A phenylalanine on one of the target's helices sits amid a greasy patch, with arginines and lysines around the rim. The target is holo-[acyl-carrier-protein] synthase from Desulfovibrionaceae, and the binder is a 90-residue minibinder. All structures here are modelled, and every verdict on binding is a prediction from those models, with nothing measured.

Target sequence: MIVGLGLDVVELSRIAKAHERFGEAFAKRILTADEMAARTGRDPVLTLAGCFSAKEAAVKALGTGFADGITFQCLEVLPDPLGRPVLRLFGPAAARARQIGATAFHVSLTHDRGMAAAVVVAEGPPPAPRMAQVASPCSGCAGAPGGPDLLSPLPSCGPDADPGLWRGPGERIFPDPAAKRRHPGRRPRGRSS

Starting binder: GGPPAYRVRVRLRDIETGELLFRDLAEVASISDIEPNIALALVRIPDAMISFENIRRLLDIVEERLEESDEVSFEEEIGGYSVEITVVRL

Predicted complex (target, then binder):
């Protein structure tokens, strides 16, 4: 089921102005080290704007924005072997995704007429088969019904664990869309080149 | 870069509506690395606000107040927007 949805649009001219002034220092605020290394040198403004809008859309899908330790570096958008964008979450962003029950993320980017746009869908498993009359646990409630137990994997990983040092199996807790062999015979993500 | 020396928070708010338009938190190695964080926040407002003079003025306030304290927090108006900057020396 859909557990989050985000959309963002940014004018290329705004990204271009900041990039012209600050160059790589500005790019590093938006991009992870792996994204910086993966750039092809094509239109750097378009690349930055696409990643900017995708990461803004991602944090909207998480319901937080860039808050609670979630930064641009907690999110990464790189292509799979077919060239489709793949979103990965790390640290506090991954923790928030677990809190909302998200197990997969889908991202689509486009650009046209001086604009870059992205949409992100956060997907979770279907609810367990239950009687409908127990449905509606929290409309407008600040806390989740059943409180911390709805996010039990996180609480069982140690209370007050540093959110920036997630101890799950690697920093990629969600299905990697490249789990089907990343770049079979191409440049794999892992920065082998 | 090097080990982080400062923690920076930037918030952007529409003064008329009170809407929080942007918030970011970063750790940076030097004061000069704060300018791109300010620029990143200003991407969300009209192009006229992304100017060297506005960014330089905000950074000048940060630098001046860091001479007197390890924690700086202030708010400045740029057009119809409030820019709140917090810097903590680590």
């Amino acid at each position: 089921m859909i557990v989050g949805l985000g959309l963002d649009v940014v004018e290329l001219s705004r990204i271009a102005k900041a990039h012209e002034r600050f160059g790589e220092a500005f790019a590093k605020r938006i991009l992870t080290a792996d994204e910086m290394a993966a750039r092809t040198g094509r239109d750097p403004v378009l690349t930055l704007a696409g990643c900017f809008s995708a990461k803004e859309a991602a944090v909207k899908a998480l319901g937080t924005g860039f808050a609670d330790g979630i930064t641009f570096q907690c999110l990464e958008v790189l292509p799979d072997p077919l060239g489709r964008p793949v979103l990965r979450l790390f640290g506090p962003a991954a923790a928030r995704a677990r809190q909302i029950g998200a197990t997969a993320f889908h991202v689509s980017l486009t650009h046209d007429r001086g604009m870059a746009a992205a949409v992100v869908v956060a997907e979770g498993p279907p609810p367990a088969p239950r009687m409908a009359q127990v449905a509606s646990p929290c409309s407008g409630c600040a806390g989740a019904p059943g409180g911390p137990d709805l996010l039990s994997p996180l609480p069982s990983c140690g209370p007050d664990a540093d959110p920036g040092l997630w101890r799950g199996p690697g920093e990629r807790i969600f299905p990697d869309p490249a789990a089907k062999r990343r770049h079979p015979g191409r440049r794999p993500r892992g920065r082998s080149s | 870069g090097g080990p982080p020396a400062y923690r920076v928070r930037v918030r952007l708010r529409d003064i008329e509506t009170g809407e929080l338009l942007f918030r970011d938190l970063a750790e940076v190695a030097s004061i000069s690395d704060i300018e791109p964080n300010i620029a990143l926040a200003l991407v969300r407002i009209p192009d006229a606000m992304i100017s060297f003079e506005n960014i330089r003025r905000l950074l000048d306030i940060v630098e001046e107040r860091l001479e007197e304290s390890d924690e700086v927090s202030f708010e400045e108006e740029i057009g119809g927007y409030s820019v709140e900057i917090t810097v903590v020396r680590l």

That phenylalanine is target F52. At the start, the binder's first helix lays L40 and V43 against it, while the following loop runs past target R14 and K17. Each mutant is compared with the template, meaning the best design so far.

## Mutant 1: E35W and L40Y

E35W with L40Y seems to diminish predicted affinity sharply. In the template, binder E35 rests on target F22, and binder L40 nestles among target F26, R29, I30, F52 and F72. The mutant has no reliable docked position. Tyrosine may be too large and polar for that pocket, but the tryptophan could also be responsible.

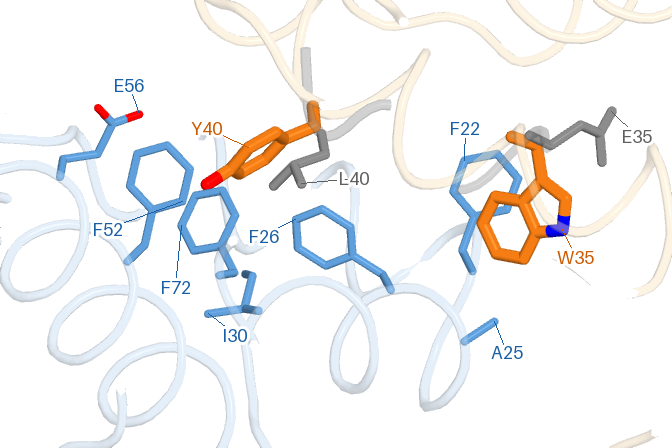
Binder swaps L40Y and E35W near target F22, F26, F52 and F72, with old side chains gray, new ones orange and target residues blue. Each close-up shows one of several predicted models, with close polar atoms joined by dashes; the text goes by what most predictions agree on, which may be fewer bonds.

## Mutant 2: R44K

The binder's loop receives R44K, and the predicted outcome is essentially no change. Binder R44 pairs with target D8 and leans on target F52, close to the like charge of target K60. Lysine keeps only the F52 contact, and binder I50 leaves target K17. Those contacts appear dispensable in this pose, and the template stays.

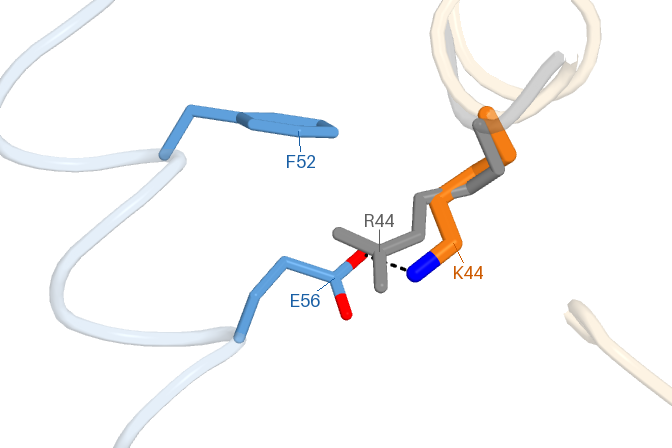
Binder R44K beside target F52 and E56.

## Mutant 3: D24L and L40Q

For D24L with L40Q, the predicted binding outlook is strongly negative. Leucine cannot make the salt bridge from binder D24, on the second strand, to target R29. Glutamine puts a polar amide where binder L40 fills a hydrophobic pocket. Either could explain why the model finds no convincing complex.

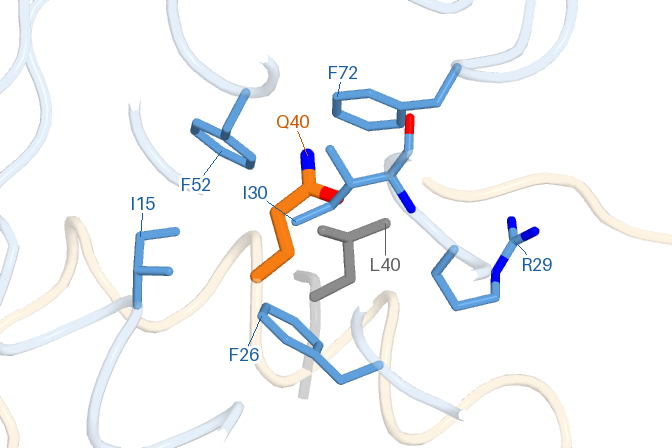
Binder L40Q among target F26, I30, F52 and F72.

## Mutant 4: I45K

Here I45K is examined, and predicted binding is enhanced. Binder I45, in the loop, makes a backbone hydrogen bond to target R14, which the lysine only grazes. The binder shifts: its L42 now hydrogen-bonds to R14 through the backbone, its R44 reaches target F72, and its E53 pairs with target R21.

Meanwhile, binder D24 loses target R29, binder V43 loses target F26, and binder I50 loses target K17. The benefit probably comes from the overall reseating, since lysine itself touches so little. I45K enters the template.

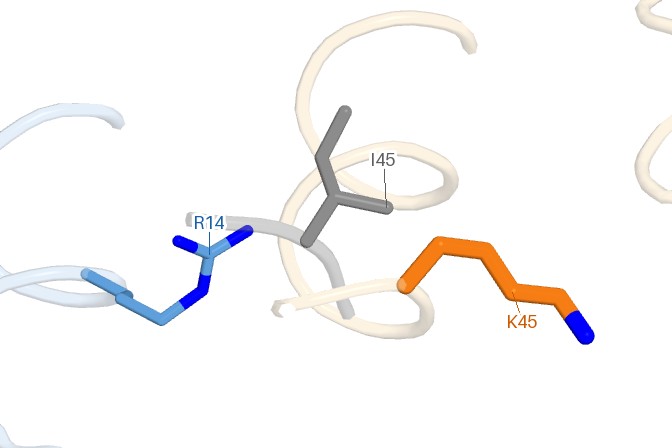
Binder I45K next to target R14.

## Mutant 5: A41S and L42F

A41S with L42F seems to cut predicted affinity severely. Both lie in the first helix, where binder A41 has no lasting target contact and binder L42 has its backbone bond to target R14. No dependable pose emerges. The swaps may disturb the helix or its packing within the binder, though the contacts don't settle it.

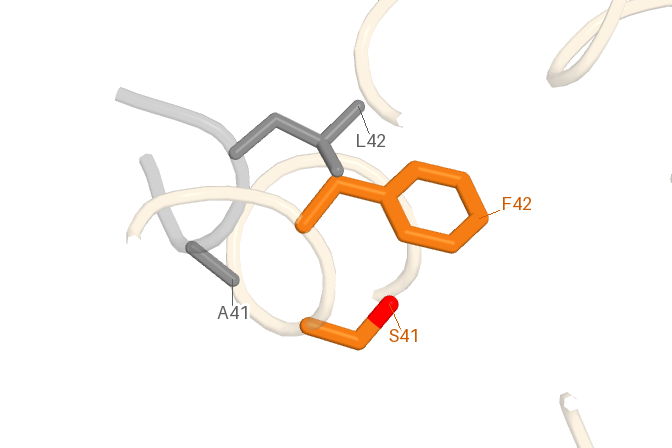
Binder swaps L42F and A41S, with no target residue near enough to show.

## Mutant 6: P46F

A single change, P46F, is made to the loop, and the predicted outcome is a steep decline. Binder P46 lies against target R14, whereas the mutant cannot be placed with confidence. Proline restricts the backbone, so it plausibly holds the loop in a shape that phenylalanine does not maintain.

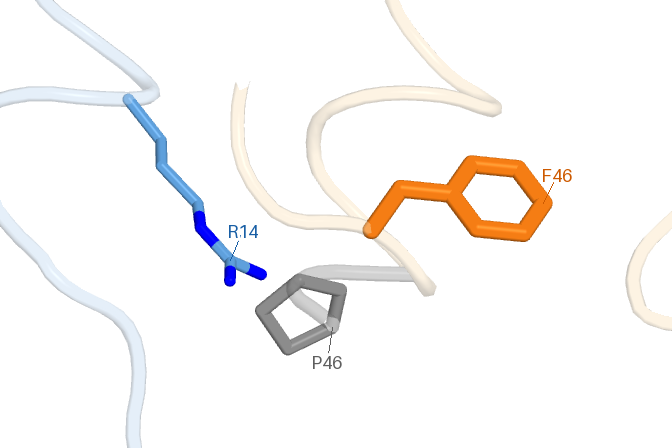
Binder P46F beside target R14.

## Mutant 7: E35R and P46V

With E35R and P46V, the predicted outlook is very poor. Binder E35 and P46 normally touch target F22 and R14 respectively, and again no trustworthy pose forms. Losing proline's rigidity would fit both replacements at 46. However, E35R also brings positive charge toward target R21, so the blame cannot be assigned.

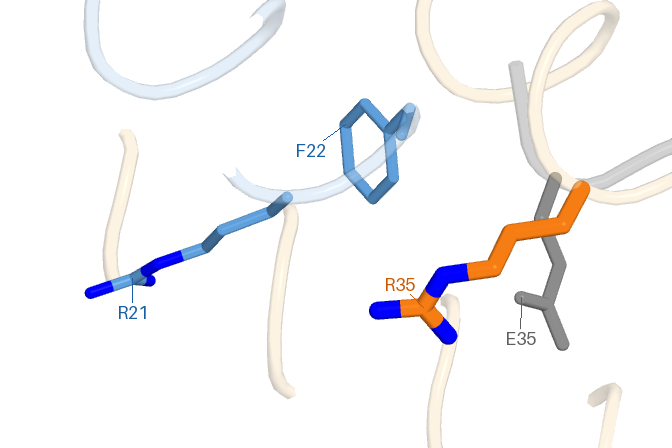
Binder E35R near target R21 and F22.

## Mutant 8: R44K and I50F

Here R44K is examined alongside I50F, and modelled binding is enhanced. The binder adopts a different pose. Its R44 had paired with target E56 and touched target F52, F66 and F72. K44 keeps F52, pairs with target D8 and hydrogen-bonds to the backbone of target V9, despite target K60 nearby.

Binder I50 had no persistent contact, but F50 lies on target R14 and K17, whose long side chains suit an aromatic ring. R44K alone was neutral on an earlier template, which hints at F50 without isolating it. Both swaps are kept.

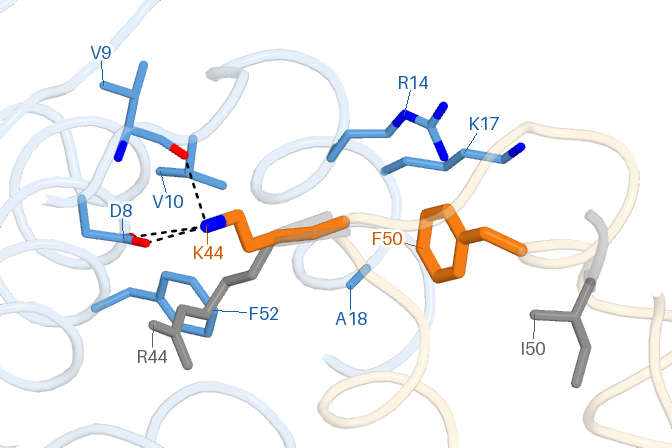
Binder R44K and I50F with target D8, V9, R14, K17 and F52.

## Mutant 9: R23Q and V88I

R23Q with V88I seems to enhance predicted affinity greatly. Binder R23, on the second strand, only skims target F66 and A67, while Q23 makes a backbone-to-backbone hydrogen bond with F66. On the fourth strand, binder V88 touches target L150, but I88 has no stable contact.

As the pose shifts, binder A39 gains target F26, binder K44 gains target V10, and binder F50 adds a backbone bond to target K17. A shorter, neutral residue at 23 may let the strand approach more closely, though neither swap is tested alone. Both carry forward.

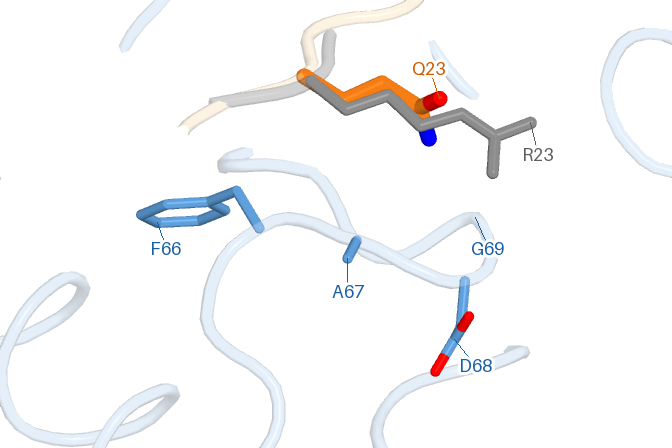
Binder R23Q along target F66, A67, D68 and G69.

## Mutant 10: R7Q

The first strand takes R7Q, and the predicted result is about the same. Binder R7 has no consistent partner in this model, and glutamine merely brushes target R172 as the pose moves. Little seems to be lost or gained, so R7 remains.

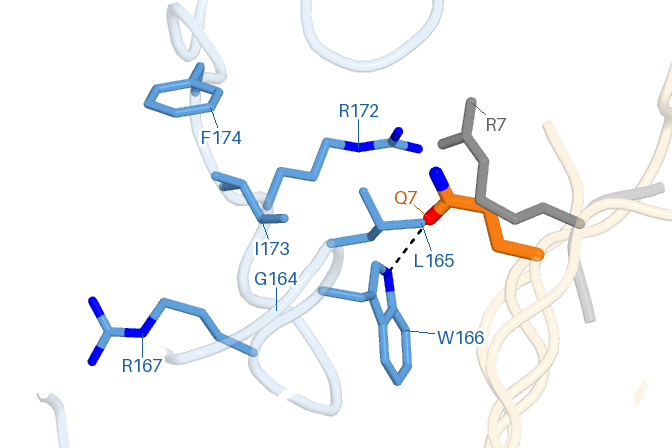
Binder R7Q near target W166, R167 and R172.

## Mutant 11: L25I and V43Y

For L25I plus V43Y, the predicted outlook is heavily negative. Binder L25, on the second strand, trades packing on target G69 and T71 for a backbone bond to target R29. Binder Y43 keeps valine's contacts with target R14 and F52, adding target I15 and a hydrogen bond to the backbone of target E11.

But the binder moves, undoing the contacts that its A39, K44 and F50 gained in mutant 9. The bulky ring may be propping the helix out of place, although two swaps are in play. The template stands.

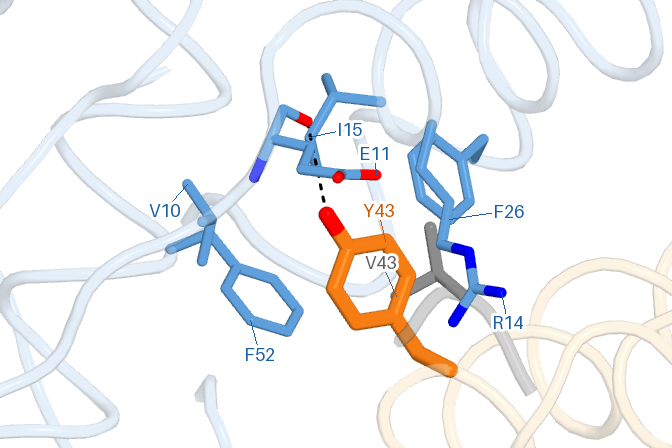
Binder V43Y among target E11, R14, I15 and F52.

## Mutant 12: N37Q

Here N37Q, in the first helix, is examined, and computed binding improves. Both side chains rest on target R29, but the pose adjusts and binder Q23 picks up target G69. Glutamine is longer and more comfortable in a helix, which may help, though the contacts explain little. N37Q joins the template.

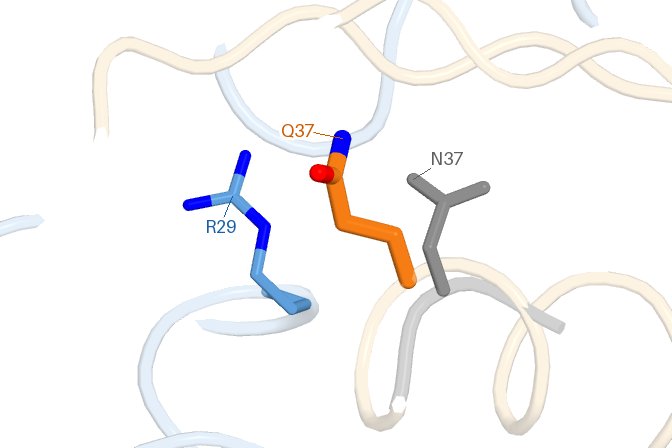
Binder N37Q against target R29.

## Mutant 13: L25I

L25I alone seems to leave predicted affinity intact, and it is not adopted. Isoleucine keeps the backbone bond to target R29 but gives up leucine's packing on target T71, P148, L154 and P155. Binder Q23 also loses target A67. This tolerance points to V43Y as the likelier problem in mutant 11, albeit on a different template.

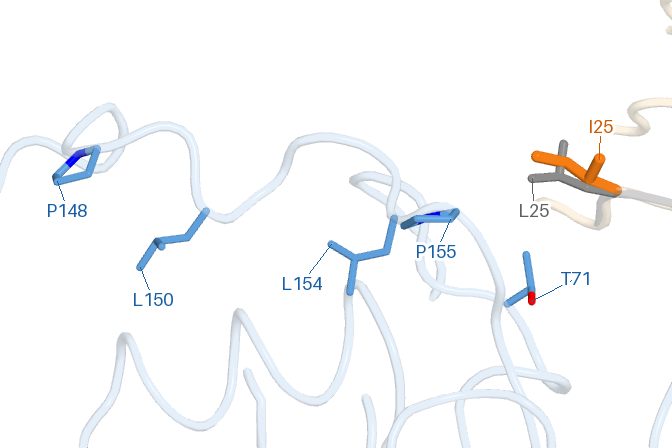
Binder L25I near target T71, P148, L154 and P155.

## Mutant 14: I88N

The fourth strand receives I88N, with no real change in predicted binding. In the current template, binder I88 touches target L150 and L151, and asparagine lets go of both as the pose shifts. This edge contact probably contributes little, which also makes R23Q the likelier source of the gain in mutant 9. I88 stays.

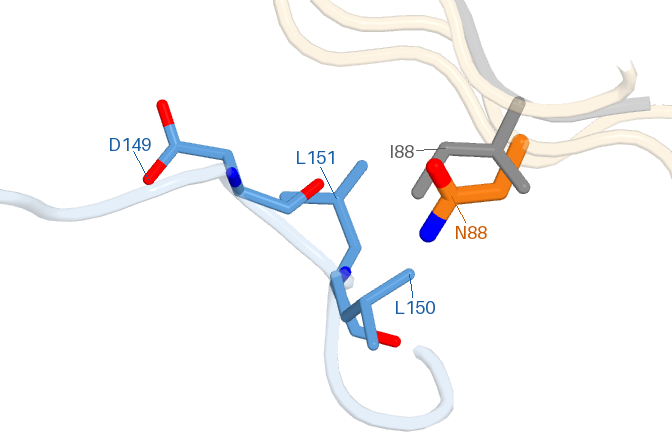
Binder I88N beside target D149, L150 and L151.

## Mutant 15: F50R

For F50R, the predicted outlook is negative. Binder F50 covers target R14, K17 and A18, with a backbone bond to K17. Arginine holds none of these, and binder D47 loses its salt bridge to target R14. The positive patch probably repels arginine while giving a flat ring a surface to lie on, so F50 is retained.

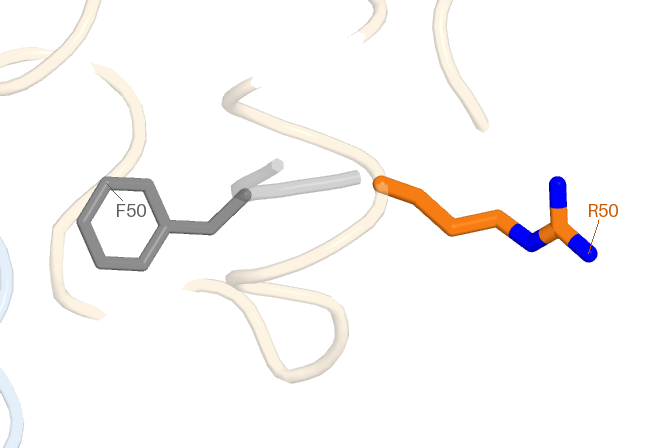
Binder F50R, with no target residue near enough to show.

## What the target wants

The best design is mutant 12, predicted to bind far better than the start, with a confidently modelled interface. It carries R23Q, N37Q, R44K, I45K, I50F and V88I.

Final binder: GGPPAYRVRVRLRDIETGELLFQDLAEVASISDIEPQIALALVKKPDAMFSFENIRRLLDIVEERLEESDEVSFEEEIGGYSVEITVIRL

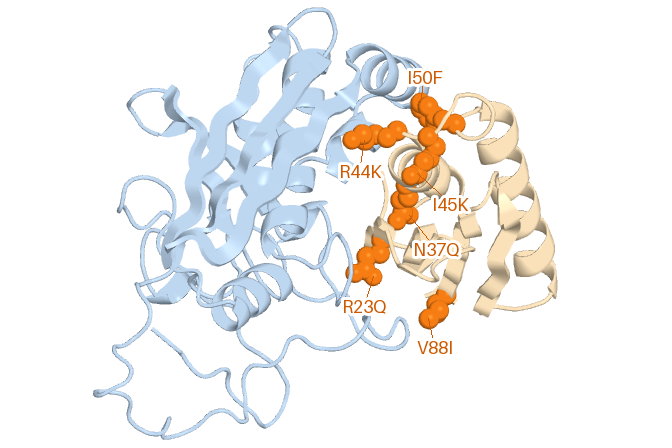
The final complex, with the target pale blue, the binder pale orange and side chains that differ from the start as orange spheres.

The predictions favor compact hydrophobic residues on the binder's first helix, with A39, L40 and V43 facing the patch around target F22, F26 and F52. Beside them, they favor Q37 against target R29, which also pairs with binder D24, and a neutral Q23 along the target's F66 loop.

In the binder's loop, the models prefer K44 reaching target D8, lysine over isoleucine at 45, proline at 46, D47 paired with target R14, and an aromatic ring at 50. Binder positions 7, 25 and 88 tolerate the swaps tried.

The predictions argue most directly against phenylalanine at 46 and arginine at 50. Bulky or polar replacements at binder 40 and 43, and swaps at 24, 35, 41 and 42, also look risky, though that evidence comes only from double mutants.